Interviewer: The target is an ArsR/SmtB family transcription factor from Deinococcus, and the site mixes charged and greasy side chains across helices and loops. How does a nanobody suit both?

The target: MTVATREMQITDMLEALTDPVRVELLRVLREGHEHCQHLPDYLGIHVSDLTKSMNLPQPTVSRHLARLRQVGLVRVERRAQWMYYTRDEAVIASLKQQFNQL

The starting nanobody: EVQLVESGGGLVQTGDSLRLSCAASGSLSNVIFMAWFRQAPGKQRELVARVFASGITQYADFAKVRFTISRDTAKQTVYLQMSSLRPEDTAVYYCAVSKIRSRYWGQGTQVTVSS

Predicted complex (target, then binder):
């Protein structure tokens, strides 16, 4: 019940995007996603690369990623000890479509 | 801000090896990845391989076995070692640098593989 409803609420996602760091993180993740249809093993961008590209401390980046994950805008995949992040493109597409209805 | 110059292309025979180089000038701070793309006549530009700031590499399926991307951080240069070249590898190869809000491209280097 509540999980499906929360994933569709535009206001939670928009609140998460009021912080420019989270907007920039989505831009970085978009660059990683481009052409991924030709990368069948693509899991996302490693958290260390996100910190390097953002030039921010890892605890700061991790806190913002947690907020984005909480509202469904990003997903995390683990492979062994490594954490990889991607945008949830279905959720991003839903957000874009809902915004167009305003 | 970032200028990219590819070199190393040419005419080779099927089965040959070739190493492409891409020298970057300008700042590479906040780089997400450096990459090689290729574009054959009449086809869309496609990712060949890329390397992230951490050194993690990713390859297209066609490139996984025969191509190796590497870089020299001190020279700001990225390489593509191509082995066992085939006629279908004939294309213009482009170097790219992606930053958060921008992507930079070189002018490309032609690789032609004759049968």
């Amino acid at each position: 019940m509540t999980v499906a409803t929360r994933e569709m609420q535009i206001t939670d996602m928009l609140e998460a995007l009021t912080d420019p760091v989270r907007v920039e993180l989505l831009r970085v993740l978009r660059e990683g996603h481009e052409h991924c249809q030709h990368l069948p093993d693509y899991l996302g961008i490693h958290v260390s690369d996100l910190t390097k590209s953002m030039n921010l401390p890892q605890p700061t980046v991790s806190r913002h990623l947690a907020r984005l994950r909480q509202v469904g805008l990003v997903r995390v995949e683990r492979r062994a000890q490594w954490m990889y992040y991607t945008r949830d493109e279905a959720v991003i597409a839903s957000l874009k479509q809902q915004f167009n209805q305003l | 801000e970032v200028q990219l110059v590819e070199s190393g292309g040419g005419l080779v025979q099927t089965g040959d090896s070739l190493r492409l180089s891409c020298a970057a000038s300008g700042s590479l701070s906040n780089v997400i990845f450096m990459a090689w793309f290729r574009q054959a006549p009449g086809k869309q530009r496609e990712l060949v391989a890329r390397v992230f700031a951490s050194g993690i590499t990713q390859y297209a399926d066609f490139a996984k076995v025969r191509f190796t991307i590497s870089r020299d951080t001190a020279k700001q240069t990225v390489y593509l070692q191509m082995s066992s070249l085939r006629p279908e590898d004939t294309a213009v190869y482009y170097c790219a640098v992606s930053k958060i809000r921008s992507r930079y491209w070189g002018q490309g280097t032609q690789v032609t593989v004759s049968s």

Designer: It has to cover nonpolar patches without stranding polar groups. All structures and binding changes here are computed, not measured. Numbering runs sequentially along each chain, not by an antibody scheme, and each design is compared with the parent, the best so far.

Interviewer: Does A53P, in CDR2, strengthen or weaken the complex?

Designer: It is predicted to strengthen it, and becomes the parent. Proline gives up alanine's backbone hydrogen bond to target D49 but rests against both D49 and K52, while binder V31 gains a backbone bond to target S53. The ring may steady the loop.

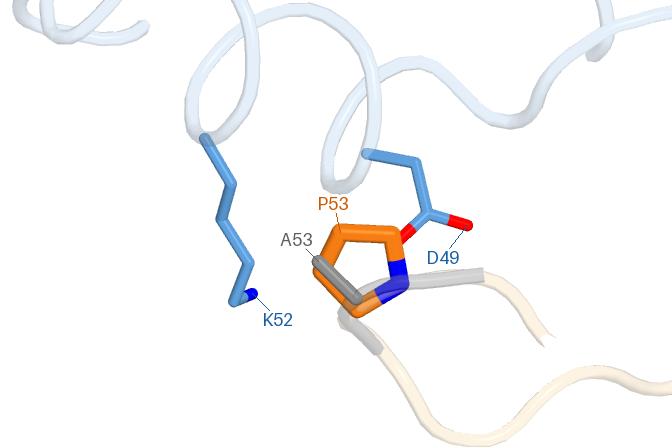
A53P beside target D49 and K52, with the old side chain gray, the new one orange and target residues blue. Each close-up shows one of several predicted models, with close polar atoms joined by dashes; the text counts only contacts that most of the models share.

Interviewer: How does I32L, in CDR1, affect the favourability of binding?

Designer: It goes down in the model. Leucine keeps target V28 and E31 and reaches I45 and S53, but the binder loses V31's new bond and P53's contact with target K52. Despite gains elsewhere, the different branching may unsettle its neighbours.

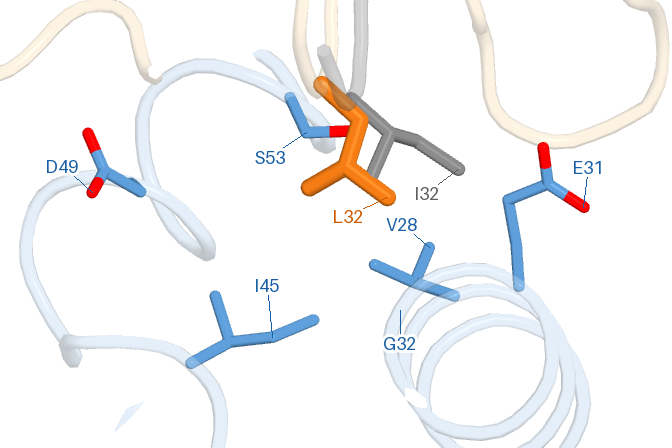
I32L with target V28, E31, I45 and S53.

Interviewer: Is binding worse or better with F52N, in CDR2?

Designer: Far worse, by prediction. Phenylalanine lies against target I45 and D49; with asparagine, no reliable arrangement emerges. A small amide probably cannot replace that broad nonpolar face.

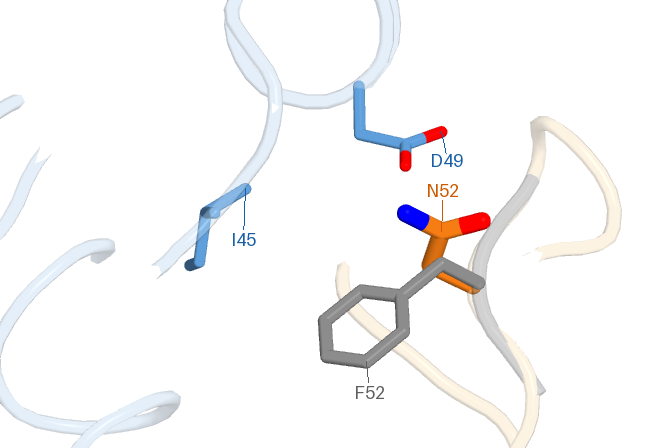
F52N overlaid on the parent's pose, near target I45 and D49.

Interviewer: What does Q58Y, at the edge of CDR2, do to the complex?

Designer: It is predicted to weaken it. Glutamine touches target L39 and Y42, whereas tyrosine keeps only Y42, and binder L47 also loses L39. The ring may be too bulky for this loop.

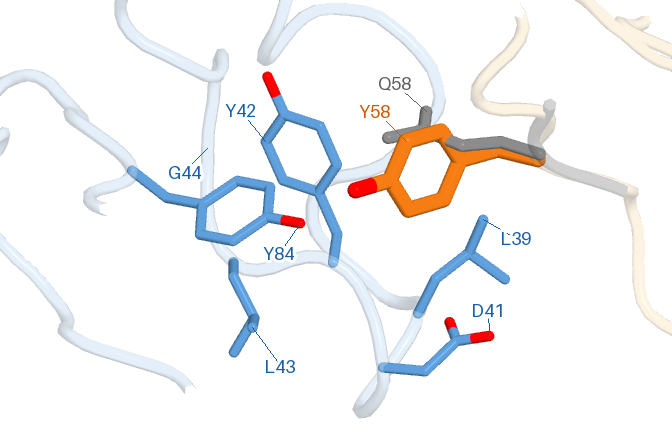
Q58Y with target L39 and Y42.

Interviewer: How does favourability respond to S54Y, in CDR2?

Designer: The computed favourability falls sharply. Serine hydrogen-bonds to target D49 through backbone and side chain, and tyrosine leaves the model without a convincing complex. Its hydroxyl presumably sits too far out to substitute.

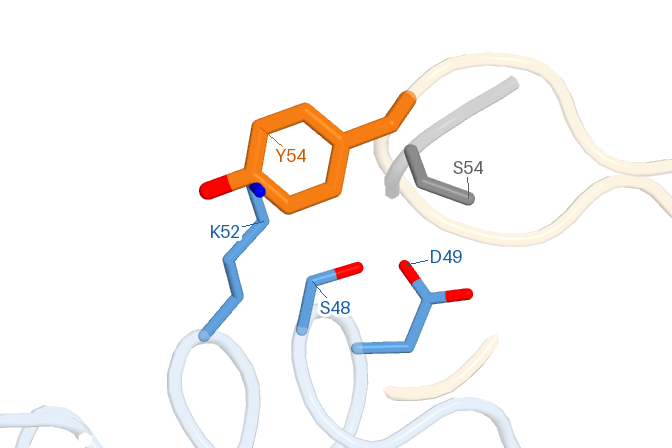
S54Y overlaid on the parent's pose, near target S48, D49 and K52.

Interviewer: And S54R, worse or better?

Designer: Most likely far worse, again with no dependable placement. Arginine could in principle pair with target D49, but both large replacements fare badly, suggesting this spot needs a short side chain.

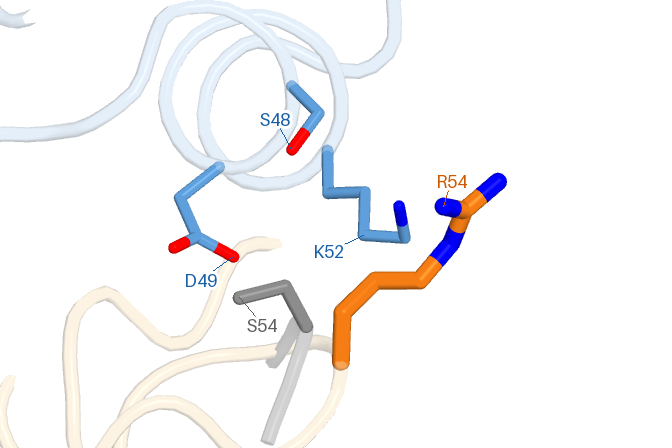
S54R overlaid on the parent's pose, near target S48, D49 and K52.

Interviewer: Does F33I, in CDR1, strengthen or weaken the complex?

Designer: Neither, in the model, so the parent stays. Isoleucine leans on target E31 as phenylalanine does, and binder R50 adds contacts with target E34 and L39. Aromaticity seems dispensable here.

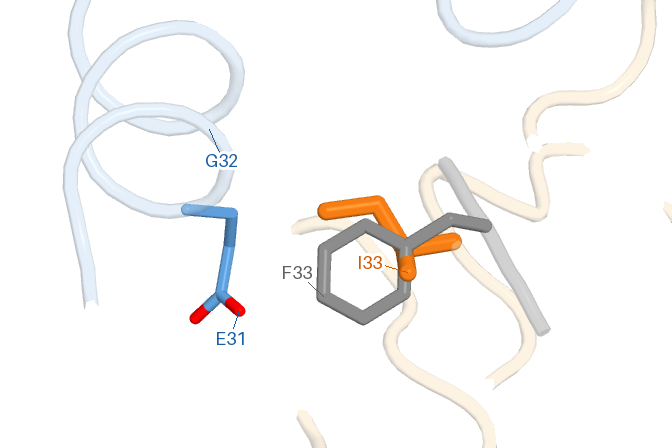
F33I with target E31 and G32.

Interviewer: How is favourability affected by R50E, in CDR2?

Designer: It is predicted to drop steeply. Arginine lies against target G32 and hydrogen-bonds to its backbone; glutamate only grazes C36 and Y42. It cannot donate that bond, and it brings negative charge near the target's E31 and E34, which may be repulsive.

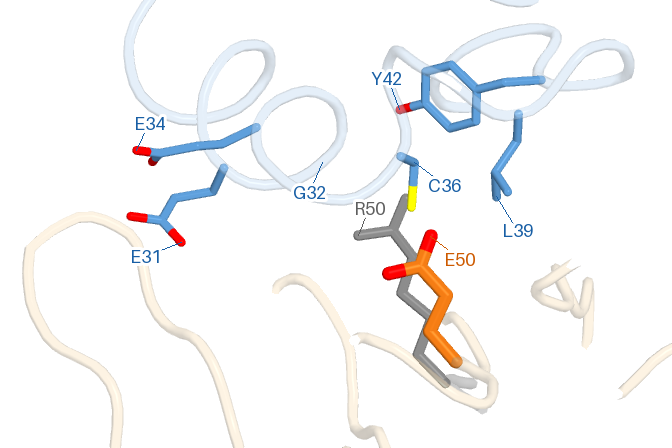
R50E with target E31, G32, E34, C36 and Y42.

Interviewer: Is binding worse or better with F33Y?

Designer: Most likely neither, and the model gives no reason to keep it. Tyrosine retains the contact with target E31 and adds a hydrogen bond to it, which perhaps only repays the cost of displacing water.

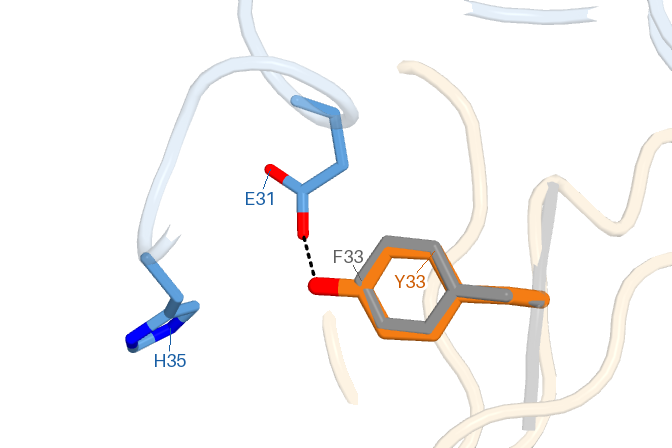
F33Y with target E31 and H35.

Interviewer: What does F52K do to the complex?

Designer: It is predicted to weaken it greatly, and no trustworthy pose appears. Lysine offers target D49 an opposite charge, but a flexible chain is probably a poor cover for target I45.

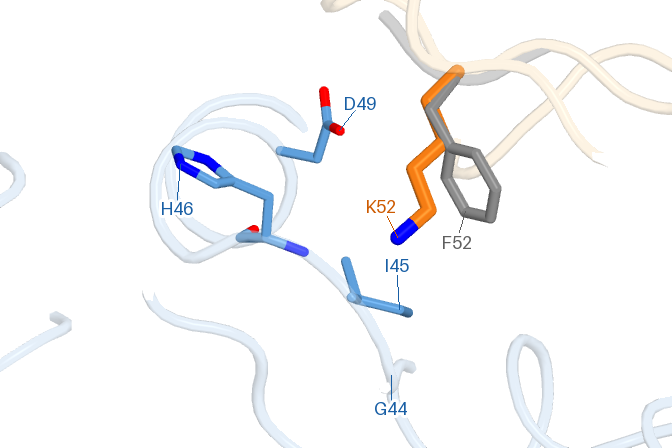
F52K overlaid on the parent's pose, near target I45 and D49.

Interviewer: How does favourability respond to I100V, in CDR3?

Designer: It is essentially unaffected in the model, so isoleucine stays. Valine still meets target R27 and V28 and also touches E24. Either branched hydrophobe seems adequate against this helix.

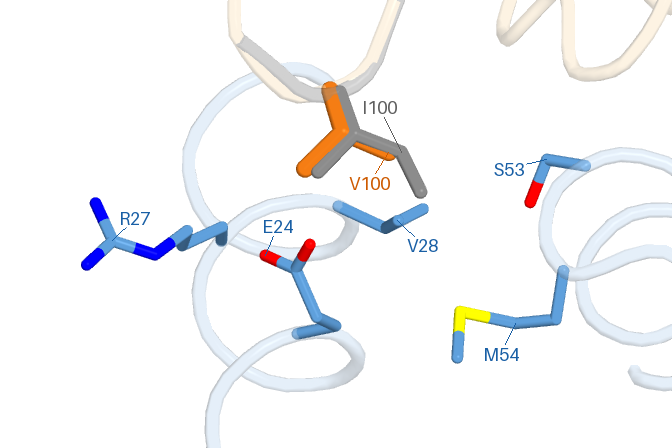
I100V with target E24, R27 and V28.

Interviewer: Worse or better with its neighbour, R101L?

Designer: Far worse, the model predicts. Arginine forms a salt bridge with target E24 while sitting near the like-charged R27. Leucine touches R27 and removes that repulsion, but forfeits the bridge, which apparently matters more.

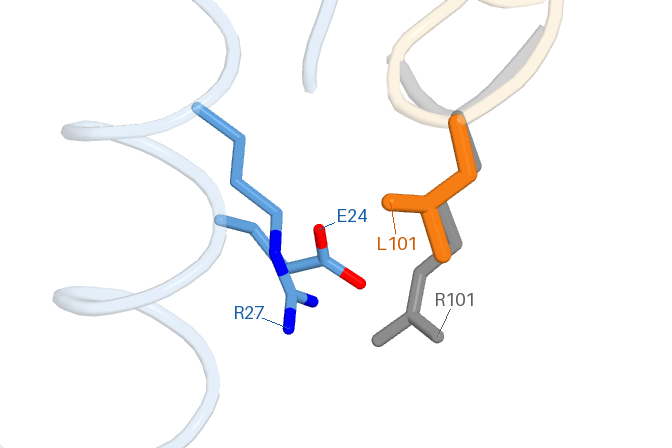
R101L with target E24 and R27.

Interviewer: Does Q58N strengthen or weaken the complex?

Designer: It is predicted to strengthen it, and joins P53 in the new parent. Asparagine keeps target L39 and Y42, and binder R50 now reaches Y42 too. The shorter amide may allow a closer fit, consistent with tyrosine's poorer showing.

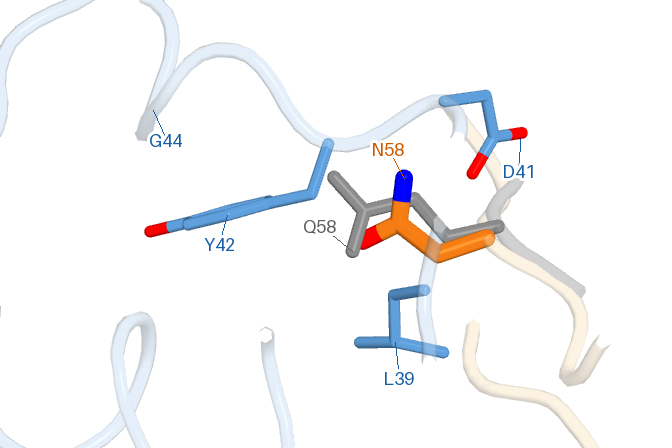
Q58N with target L39 and Y42.

Interviewer: How is favourability affected by F33S?

Designer: It falls a long way in the prediction. Serine loses target E31 and finds no lasting partner. Binder L47 and N58 also lose target L39, and R50 loses Y42. Since isoleucine and tyrosine are tolerated, bulk here probably supports the surrounding interface.

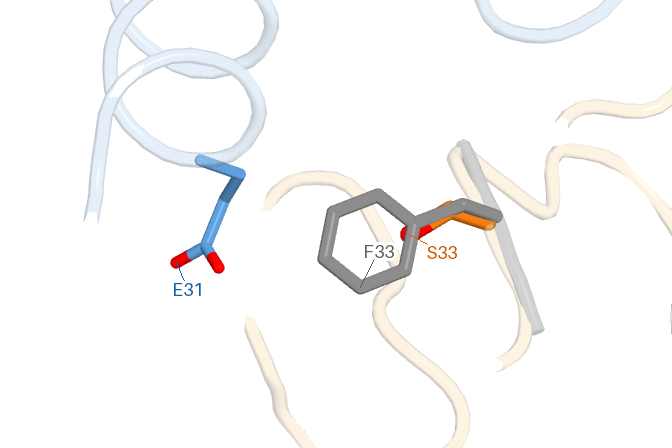
F33S with target E31.

Interviewer: Is binding worse or better with F52A?

Designer: Most likely far worse. Alanine loses target I45 and only brushes D49, while binder R50 lets go of target G32. With small, polar and charged replacements all faring badly, the large nonpolar ring looks important.

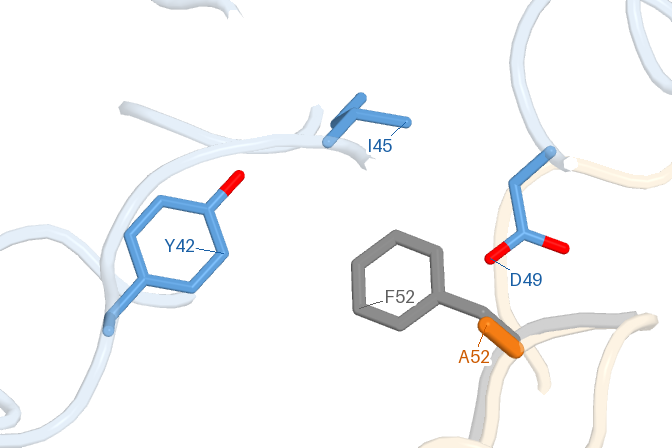
F52A with target Y42, I45 and D49.

Interviewer: What does R50H do to the complex?

Designer: It is predicted to weaken it. Histidine touches target C36 and Y42 but loses the G32 bond, as glutamate does. Other binder residues gain contacts, yet F37 and L47 leave target H35. Arginine's reach and hydrogen-bond donors seem hard to replace.

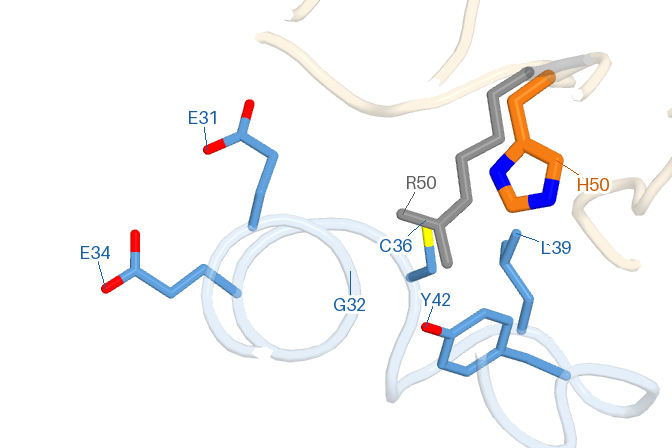
R50H with target G32, C36 and Y42.

Interviewer: Which design comes out best overall?

Designer: The one carrying A53P and Q58N, predicted to bind far better than the start, with a confidently modelled interface.

Its sequence: EVQLVESGGGLVQTGDSLRLSCAASGSLSNVIFMAWFRQAPGKQRELVARVFPSGITNYADFAKVRFTISRDTAKQTVYLQMSSLRPEDTAVYYCAVSKIRSRYWGQGTQVTVSS

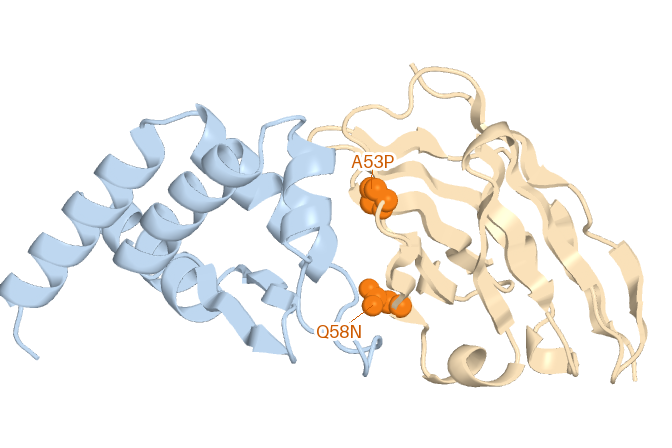
The final complex, with the target pale blue, the binder pale orange and the changed side chains as orange spheres.

Interviewer: So what does this target want from a binder?

Designer: The predictions favor a CDR2 with F52 against target I45 and D49, proline at 53, a small serine at 54 bonding to D49, and a compact asparagine at 58 against target L39 and Y42. They favor binder arginines at 50, for the target's G32 backbone, and at 101, for its E24. Binder position 33 needs bulk beside target E31, aromatic or not; 32 prefers isoleucine to leucine, and 100 accepts isoleucine or valine.

They disfavor shrinking 33 or 52, putting polar groups at 52, enlarging 54 or 58, and replacing either arginine. An added contact or a nearby opposite charge is not enough to predict a gain, especially when it costs an existing fit.